# Reading a modelled binder interface on an acyl carrier protein

The target is an acyl carrier protein from Paenibacillus.

Target sequence: MASMEREEEREDIMNGLRKDMAELIDDAWLAGRIGENDLLEPAGVDSFVMINLILRVEQRYGLTLSDGELRPEVVGTLGGLADSICAKRKEDTA

Starting binder sequence: SIDDLIDELDELVDDAIEAYKNGESDEVVYEKIDKVNEKALEVLDIAKEDEELKKKFKKEVKNIYKPVLDLYFFDPGFPPHGLGPIKKIVKLL

In silico complex, binder last:
């Protein structure tokens, strides 16, 4: 039950990230093609897209992601970012 | 003038990047990033009162901050510091 709810939440977050990214890079095809585990920089996602993506996430979920939570090891892939958001949402609701 | 302040901001960014690349301590790099962010907030306070100045600063801040943001998001060795003020600046523009 908890595992299934976590996966649904993660998928909802992933869908939101892809929509945000498609708008920010003005390329829905590229945004849909980037795999969950693909590195974002080589895929064409520049740092200004990254900062705006983070801002959209913070507004959508009422979060503040700290400097340490935004390191390349975490936000370098869509999957890593989604996991980070899921973890942060649980901390804020606990 | 706002042009002079933007030039100062660009120089402060260059100074912070150079300090990092020269292997200066995290504390030195942190201080220089704080100076960048303080100057940018000063420019933002001036620019937000005039829509044309705001458009100019929005365009310039993207180019000026890009090297810092590239290190921040794509260089695991870059110290995690000062992104909060950068987020504030981008959000208000």
């Amino acid at each position: 039950m908890a595992s299934m709810e976590r996966e649904e939440e993660r998928e909802d977050i992933m869908n939101g990230l892809r929509k945000d990214m498609a708008e920010l890079i003005d390329d829905a095809w590229l945004a849909g093609r980037i795999g969950e585990n693909d590195l974002l920089e080589p895929a064409g996602v520049d740092s200004f897209v990254m900062i705006n993506l983070i801002l959209r996430v913070e507004q959508r979920y009422g979060l503040t992601l700290s400097d340490g939570e935004l390191r390349p090891e975490v936000v370098g892939t869509l999957g890593g970012l989604a996991d980070s958001i899921c973890a942060k949402r649980k901390e804020d609701t606990a | 003038s706002i042009d002079d302040l933007i030039d100062e901001l660009d120089e402060l960014v260059d100074d912070a990047i150079e300090a990092y690349k020269n292997g200066e301590s995290d504390e030195v790099v942190y201080e220089k990033i704080d100076k960048v962010n303080e100057k940018a907030l000063e420019v933002l306070d001036i620019a937000k009162e005039d829509e044309e100045l705001k458009k100019k600063f929005k365009k310039e801040v993207k180019n000026i901050y890009k090297p810092v943001l590239d290190l921040y998001f794509f260089d695991p060795g870059f110290p995690p510091h000062g992104l909060g003020p950068i987020k504030k600046i981008v959000k208000l523009l």

Every structure below, and every gain, loss or tie, is a computational estimate; none has been measured.

## 1. Candidate p.Phe74Tyr

Predicted call on p.Phe74Tyr: no difference. The running best is still the starting design.

Phe74 sits on the binder's helix 3, where its ring lies against the target's Glu41, Asp46, Ser47 and Met50. Tyr74 keeps its contact with Glu41 and Ser47, loses Asp46 and Met50, and gains a side-chain hydrogen bond to the backbone of target Val45. Elsewhere, binder Pro76 lets go of target Pro72. The likely reading is a trade: the ring stays, and the new polar contact roughly makes up for the lost packing.

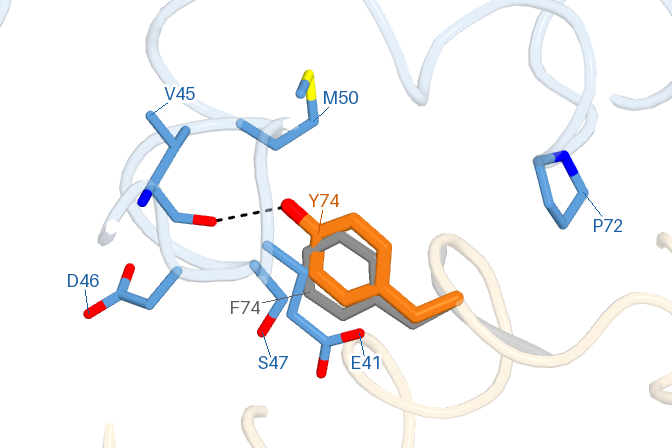
Close-up of p.Phe74Tyr, with the old side chain in gray, the new one in orange and target residues including Glu41, Val45, Asp46, Ser47 and Met50 in blue. Throughout, dashed lines are the polar contacts of just the one model drawn; the text counts only contacts that most of the models share.

## 2. Candidate p.Phe73Lys

Next to the running best, the p.Phe73Lys variant is predicted to bind the target worse, so the starting design stays in place.

Phe73, the neighbor of Phe74 on helix 3, is buried among the target's Ser47, Met50, Ile51, Ile54 and Val75. Lys73 gives up all five and forms a salt bridge with target Glu41 instead. Binder Tyr72 also loses its hydrogen bond and packing at target Asp67, and Phe74 loses Glu41. A charged, flexible chain is probably a poor substitute for an aromatic ring in a greasy pocket, even when it finds an acid to pair with.

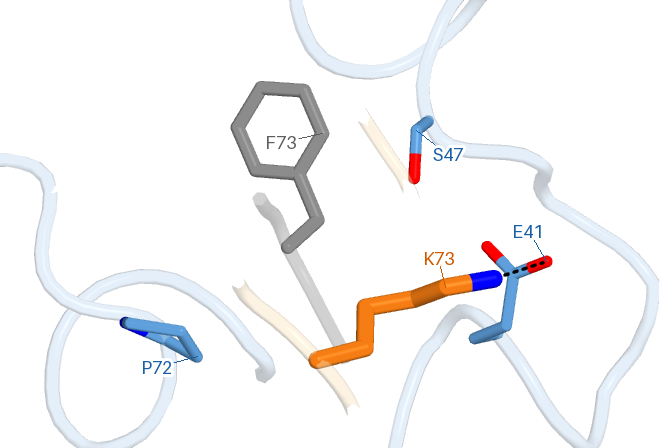
Close-up of p.Phe73Lys, with the old binder laid onto the new pose and target residues Glu41, Ser47 and Pro72 drawn.

## 3. Candidate p.Lys66Asn

Given p.Lys66Asn, the variant is expected to equal the running best in binding the target. The starting design is kept.

Lys66, also on helix 3, makes only slight contact with target Ser47. Asn66 is just as lightly placed, grazing Ser47 and Phe48. The larger changes lie elsewhere: binder Lys62 gains a salt bridge with target Asp46, while Tyr72 loses its contacts with Asp67 and Pro76 loses Pro72. These shifts may offset one another. At a position that contributes so little, exchanging a long charged chain for a short polar one plausibly costs little.

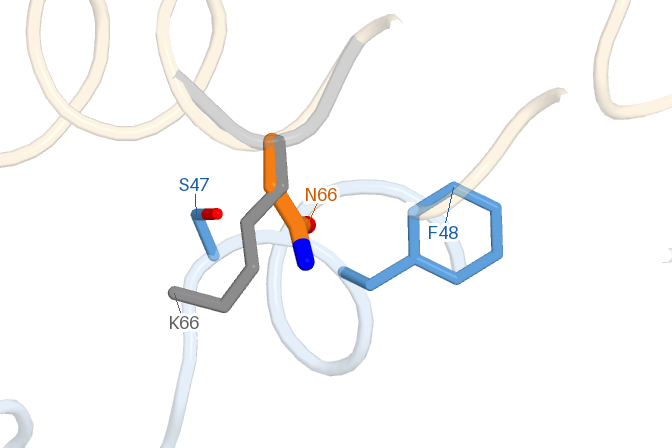
Close-up of p.Lys66Asn, with target residues Ser47 and Phe48 drawn.

## 4. Candidate p.Glu60Lys

The short version for p.Glu60Lys: likely better binding. This variant becomes the running best, and Lys60 is carried into everything that follows.

Position 60 is on helix 3, and neither the old glutamate nor the new lysine has a steady contact with the target. Around it, binder Leu69 gains Ser47, and Leu83 gains Ser66 and Asp67 but loses Ile51. Pro76 loses Pro72, and Lys87 loses Ile51. That mixed exchange does not explain the gain. Charge may: the target's binding face carries several acids, among them Glu41, Asp46, Glu58 and Asp67, so replacing a negative side chain with a positive one should suit it even at a distance.

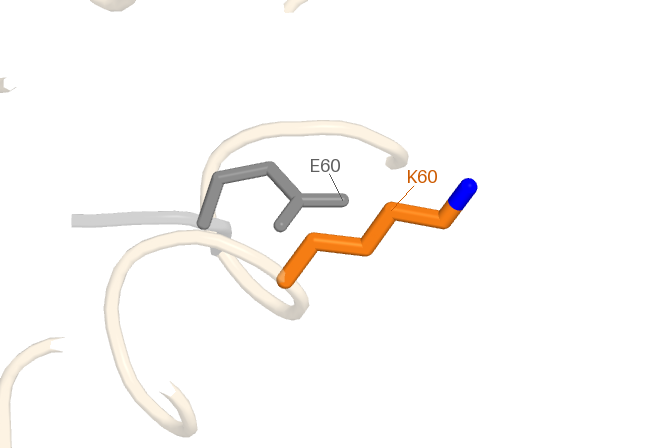
Close-up of p.Glu60Lys, where no target residue is close enough to be drawn.

## 5. Candidate p.Val28Thr

Predicted call on p.Val28Thr: no difference. The running best remains the design with Lys60.

Val28 is on the binder's helix 2, with no steady contact to the target, and Thr28 has none either. No other contact changes. The two side chains are similar in size, and although threonine adds a hydroxyl, the target is not there to meet it. A tie is what one would expect from a modest change away from the interface.

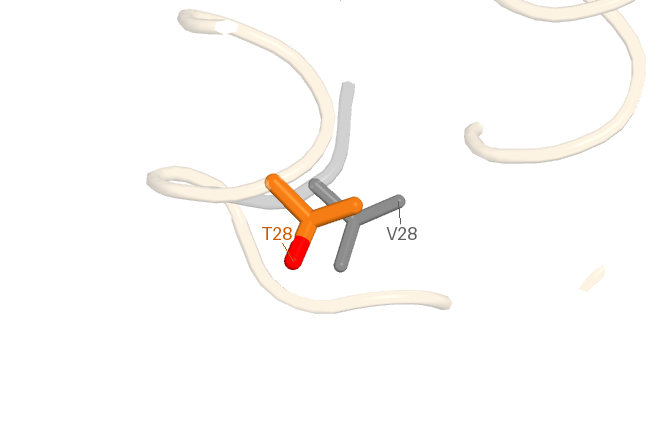
Close-up of p.Val28Thr, where no target residue is close enough to be drawn.

## 6. Candidate p.Leu69Val

Next to the running best, the p.Leu69Val variant is predicted to bind the target worse, and it is set aside.

Leu69, on helix 3, reaches the target's Ser47, Phe48 and Ile51. Val69 holds on to Ser47 and Phe48 but no longer touches Ile51. On helix 4, binder Val90 shifts from target Leu55 to Phe48, and Lys91 loses Leu55 as well. Valine is just as hydrophobic in kind but smaller, so the likely problem is lost reach into the nonpolar surface around Ile51.

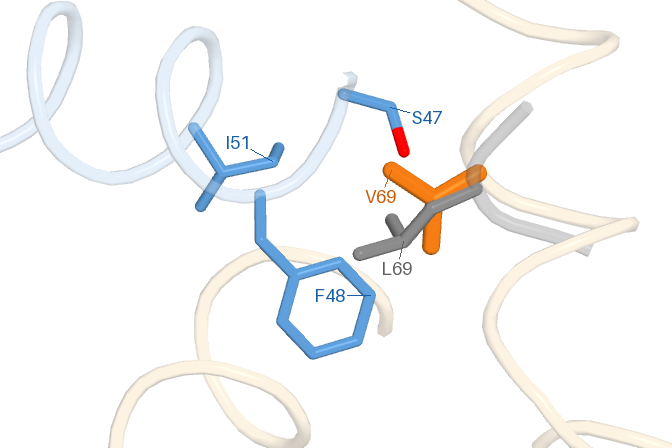
Close-up of p.Leu69Val, with target residues Ser47, Phe48 and Ile51 drawn.

## 7. Candidate p.Tyr72Phe

Given p.Tyr72Phe, the variant is expected to fall short of the running best in binding the target. The Lys60 design stays.

Tyr72, near the end of helix 3, both hydrogen-bonds to target Asp67 and lies against it. Phe72 still covers Asp67 and adds Leu70, but without a hydroxyl it cannot make the hydrogen bond. Binder Lys66 also loses Phe48, Leu69 loses Ser47, and the backbone of Pro76 loses its hydrogen bond to target Arg71. Leaving an acid without its polar partner is a reasonable explanation, though the p.Lys66Asn model lost the same bond and still tied.

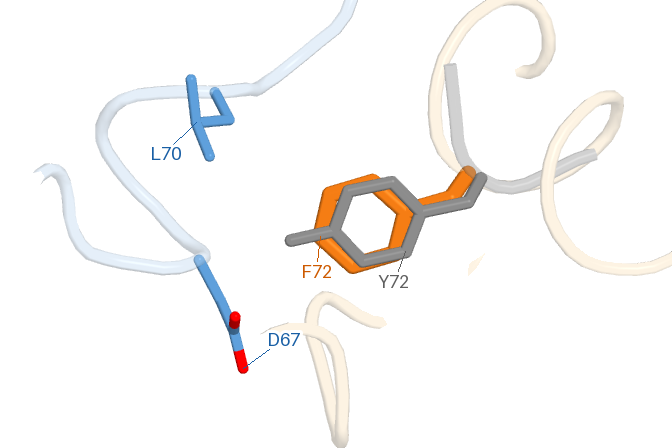
Close-up of p.Tyr72Phe, with target residues Asp67 and Leu70 drawn.

## 8. Candidate p.Asp75Ala

The short version for p.Asp75Ala: likely better binding. Ala75 joins Lys60 in the running best, and later candidates are built on both.

Asp75 lies in the loop after helix 3, just grazing target Pro72, and Ala75 does the same. Nearby, binder Tyr72 gains Leu70, Pro80 gains Pro72, and Leu83 exchanges Asp67 for Leu65. In return, the backbone of Pro76 loses its hydrogen bond to Arg71, and Lys87 loses its bond to the backbone of Leu65. The contacts alone do not settle the matter, but removing a negative charge from the side facing an acidic target is a plausible source of the gain.

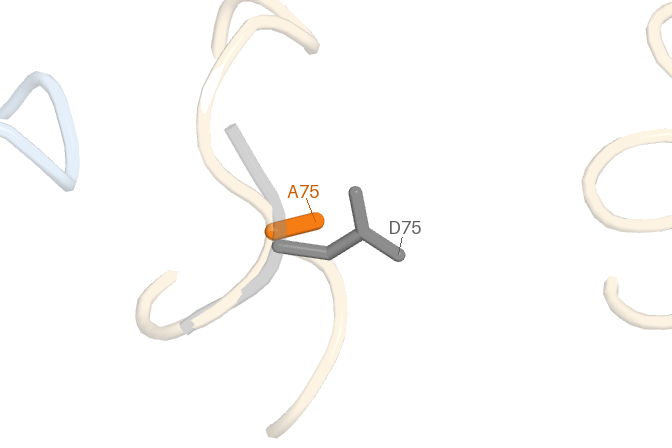
Close-up of p.Asp75Ala, where no target residue is close enough to be drawn.

## 9. Candidate p.Asp70Leu

Predicted call on p.Asp70Leu: much worse. The running best, with Lys60 and Ala75, is unchanged.

Asp70, on helix 3, hydrogen-bonds to target Ser47. Leu70 can only brush against that serine. Binder Phe74 loses Asp46 and Ser47, and Tyr72 loses its packing on Asp67, while Phe73 gains Val75 and Val90 gains Phe48. The extra hydrophobic contacts do not rescue the design. Leucine cannot hydrogen-bond through its side chain, so the serine probably loses a partner that nothing replaces.

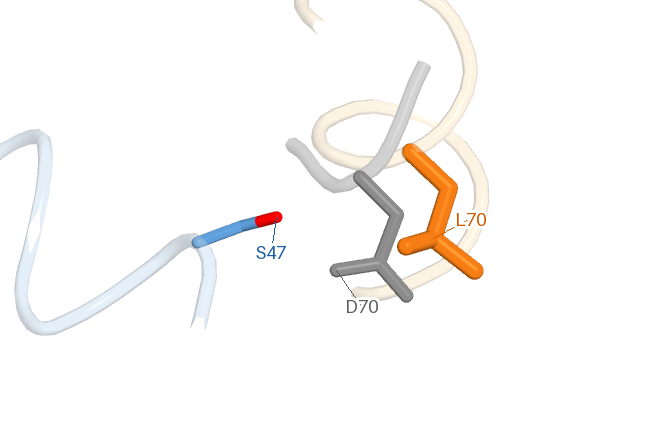
Close-up of p.Asp70Leu, with target residue Ser47 drawn.

## 10. Candidate p.Phe73Met

Next to the running best, the p.Phe73Met variant is predicted to bind the target far worse, and it is not kept.

In the running best, Phe73 contacts the target's Ser47, Met50, Ile51 and Ile54. Met73 retains the first three and loses Ile54. Binder Tyr72 also loses its hydrogen bond to Asp67 and its packing on Asp67 and Leu70. Methionine is hydrophobic and fairly long, so greasiness alone does not seem to satisfy this pocket; the flat aromatic ring probably matters.

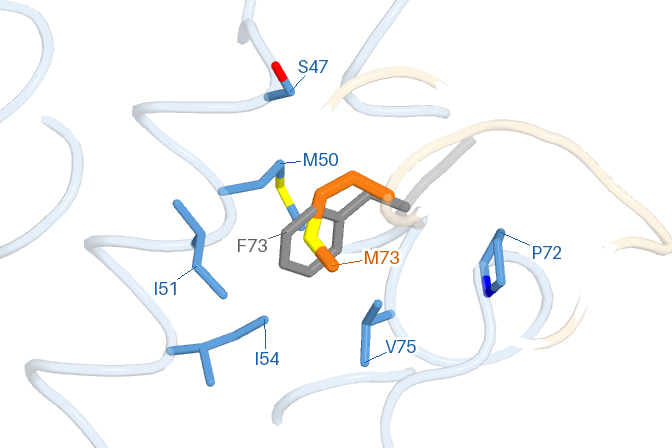
Close-up of p.Phe73Met, with target residues including Ser47, Met50, Ile51 and Ile54 drawn.

## 11. Candidate p.Leu93Ala

Given p.Leu93Ala, the variant is expected to equal the running best in binding the target. The running best stays as it was.

Leu93 is the binder's last residue, resting against target Phe48. The shorter Ala93 has no steady contact. Binder Lys62 gains a salt bridge with Asp46, Phe73 gains Val75, and Leu83 gains Asp67, whereas Tyr72 loses its contacts with Asp67 and Lys66 loses Phe48. The gains may balance the losses, and a single contact at the chain's end appears dispensable.

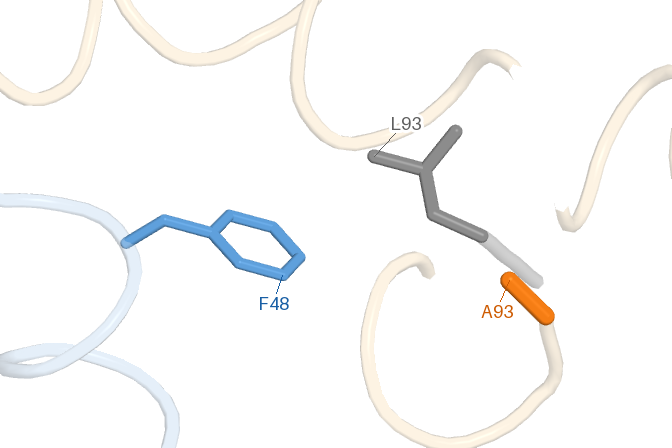
Close-up of p.Leu93Ala, with target residue Phe48 drawn.

## 12. Candidate p.Phe73Leu

The short version for p.Phe73Leu: likely much worse binding. The running best holds.

Leu73 keeps Ser47 and Ile51 but loses Met50 and Ile54, both of which Phe73 touches. Binder Tyr72 loses its packing on Asp67 and Leu70, and Pro80 loses Pro72. Three gains on helix 4 do not compensate: Leu83 to Asp67, Lys87 to the backbone of Leu65, and Val90 to Leu55. Leucine is smaller than phenylalanine and has no ring, so it likely fills the pocket poorly.

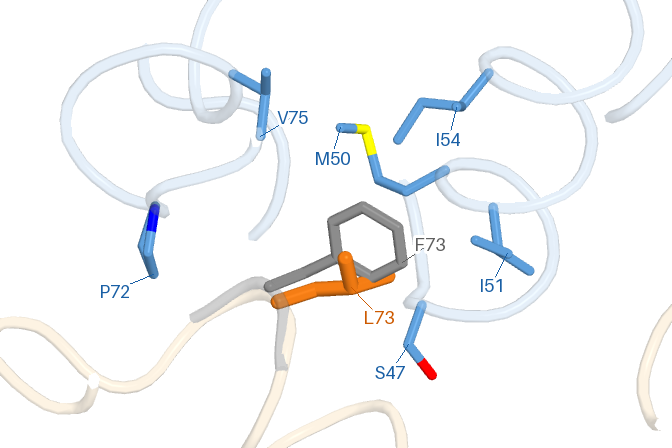
Close-up of p.Phe73Leu, with target residues including Ser47, Met50, Ile51 and Ile54 drawn.

## 13. Candidate p.Phe74Ile

Predicted call on p.Phe74Ile: much worse. The running best is retained.

Phe74 spans the target's Glu41, Asp46, Ser47 and Met50; Ile74 keeps only Glu41. Binder Leu83 loses Leu65 and Ser66, and Tyr72 loses its packing on Asp67, against one gain, Val90 to Leu55. Tyrosine tied at this position in the starting design, while isoleucine falls well short here. That suggests the site wants an aromatic ring rather than just any hydrophobic side chain.

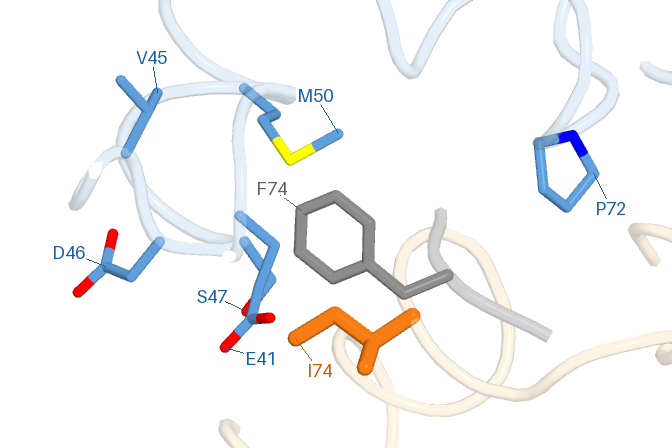
Close-up of p.Phe74Ile, with target residues including Glu41, Asp46, Ser47 and Met50 drawn.

## 14. Candidate p.Leu83Trp

Next to the running best, the p.Leu83Trp variant is predicted to bind the target worse, so it goes no further.

Leu83, at the start of helix 4, touches the target's Leu65, Ser66 and Leu70, and its backbone hydrogen-bonds to Asp67. Trp83 keeps that bond and Leu70, gains Ile51 and Asp67, and adds a side-chain hydrogen bond to the backbone of Leu70. It loses Leu65 and Ser66, and binder Tyr72 loses all its target contacts. The local tally looks favorable, so the contacts do not clearly explain the result; tryptophan's bulk may disturb its surroundings.

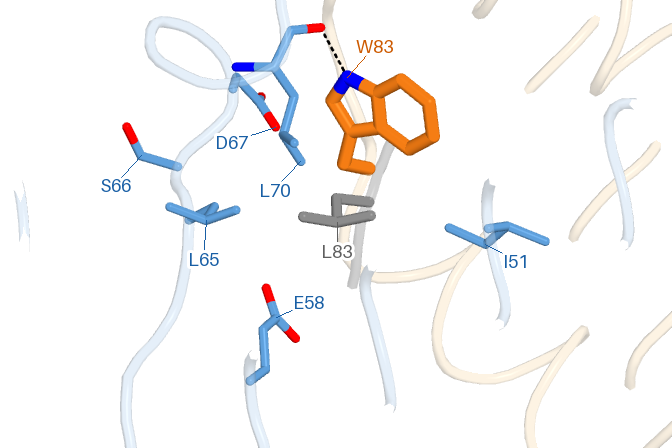
Close-up of p.Leu83Trp, with target residues including Ile51, Leu65, Ser66, Asp67 and Leu70 drawn.

## 15. Candidate p.Lys62Asp

Given p.Lys62Asp, the variant is expected to fall short of the running best in binding the target. Nothing is carried forward.

Lys62, on helix 3, lies along target Phe48, and Asp62 still touches it. Binder Val61 gains Phe48, Phe73 gains Val75, and Leu83 gains Asp67, while Lys66 loses Phe48, Leu69 loses Ser47, and Tyr72 loses its hydrogen bond to Asp67. The simplest inference is charge: a positive side chain becomes a negative one facing an acidic surface.

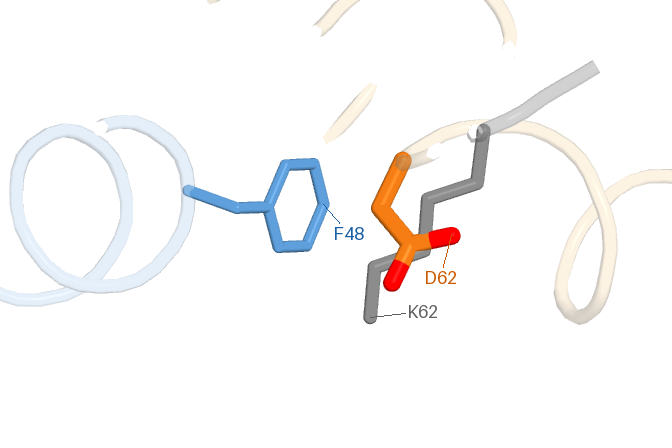
Close-up of p.Lys62Asp, with target residue Phe48 drawn.

## 16. Candidate p.Gly82Glu

The short version for p.Gly82Glu: likely much worse binding. The running best stands.

Gly82 lies in the loop before helix 4, and its backbone hydrogen-bonds to target Asp67. Glu82 preserves that bond. Binder Phe73 gains Val75, but Tyr72 loses every contact with Asp67 and Leu70. Placing a negative side chain beside an aspartate is probably unfavorable, even with the backbone contact intact.

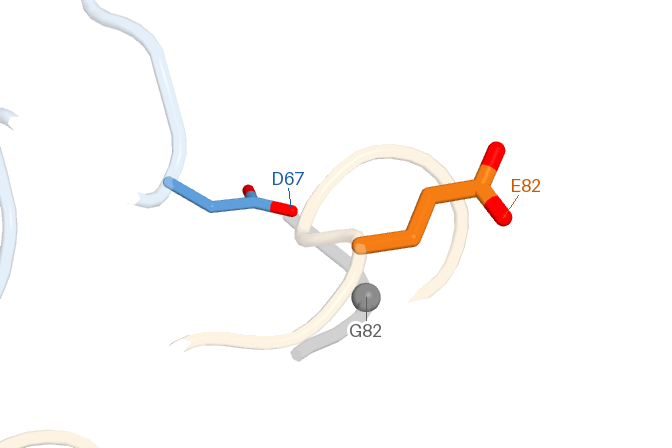
Close-up of p.Gly82Glu, with target residue Asp67 drawn.

## 17. Candidate p.Pro76Tyr

Predicted call on p.Pro76Tyr: much worse. The running best is kept.

Pro76, in the loop after helix 3, has no steady target contact in the running best, whereas Tyr76 rests on target Pro72. Binder Leu83 gains Asp67, Lys87 gains a hydrogen bond to the backbone of Leu65, and Val90 gains Leu55. Against these, Tyr72 loses its hydrogen bond to Asp67 and all its packing. That loss may contribute, but the contacts do not account for so large a drop.

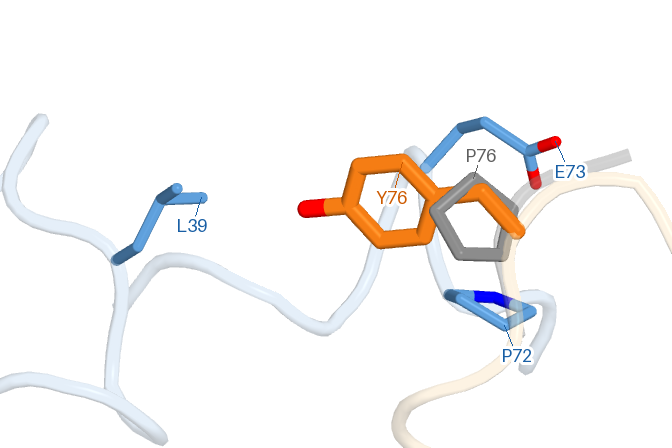
Close-up of p.Pro76Tyr, with target residues Leu39, Pro72 and Glu73 drawn.

## The final design

The overall best is the starting design with p.Glu60Lys and p.Asp75Ala, predicted to bind far better than the start.

Final binder sequence: SIDDLIDELDELVDDAIEAYKNGESDEVVYEKIDKVNEKALEVLDIAKEDEELKKKFKKKVKNIYKPVLDLYFFAPGFPPHGLGPIKKIVKLL

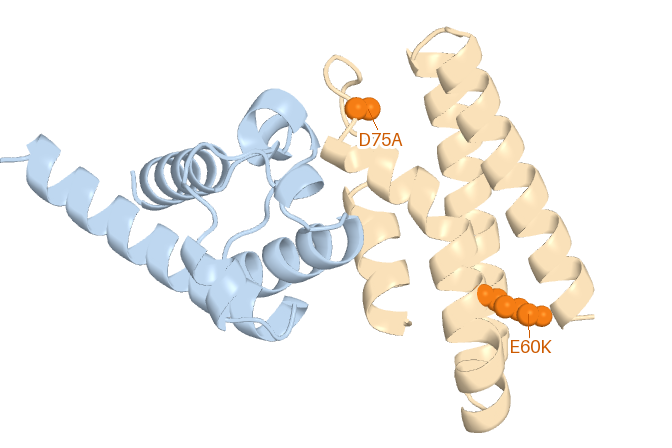
The whole final complex, with the target in pale blue, the binder in pale orange and the side chains that differ from the start as orange spheres.

## What this target wants from a binder

The predictions favor a helix that presents two adjacent aromatic rings. Position 73 wants phenylalanine, set among the target's Ser47, Met50, Ile51 and Ile54; lysine, methionine and leucine all score lower there. Position 74 accepts phenylalanine or tyrosine, but not isoleucine.

Around that pair, leucine is favored over valine at 69 and over tryptophan at 83. Aspartate at 70 serves Ser47 better than leucine does. Tyrosine at 72 is favored over phenylalanine, probably for its hydrogen bond to Asp67, though some models tie without that bond.

Charge is the broader theme. Losing a negative side chain at 60 or 75 is predicted to help, and adding one at 62 or 82 to hurt. Asp70 is the exception, an acid with a specific polar partner. Lys87, which pairs with target Glu58, fits the pattern but was never varied.

The predictions advise against bulk at 76, even where it adds a contact. They tolerate asparagine at 66, alanine at 93 and threonine at 28, so those positions offer room for change with little expected effect on binding.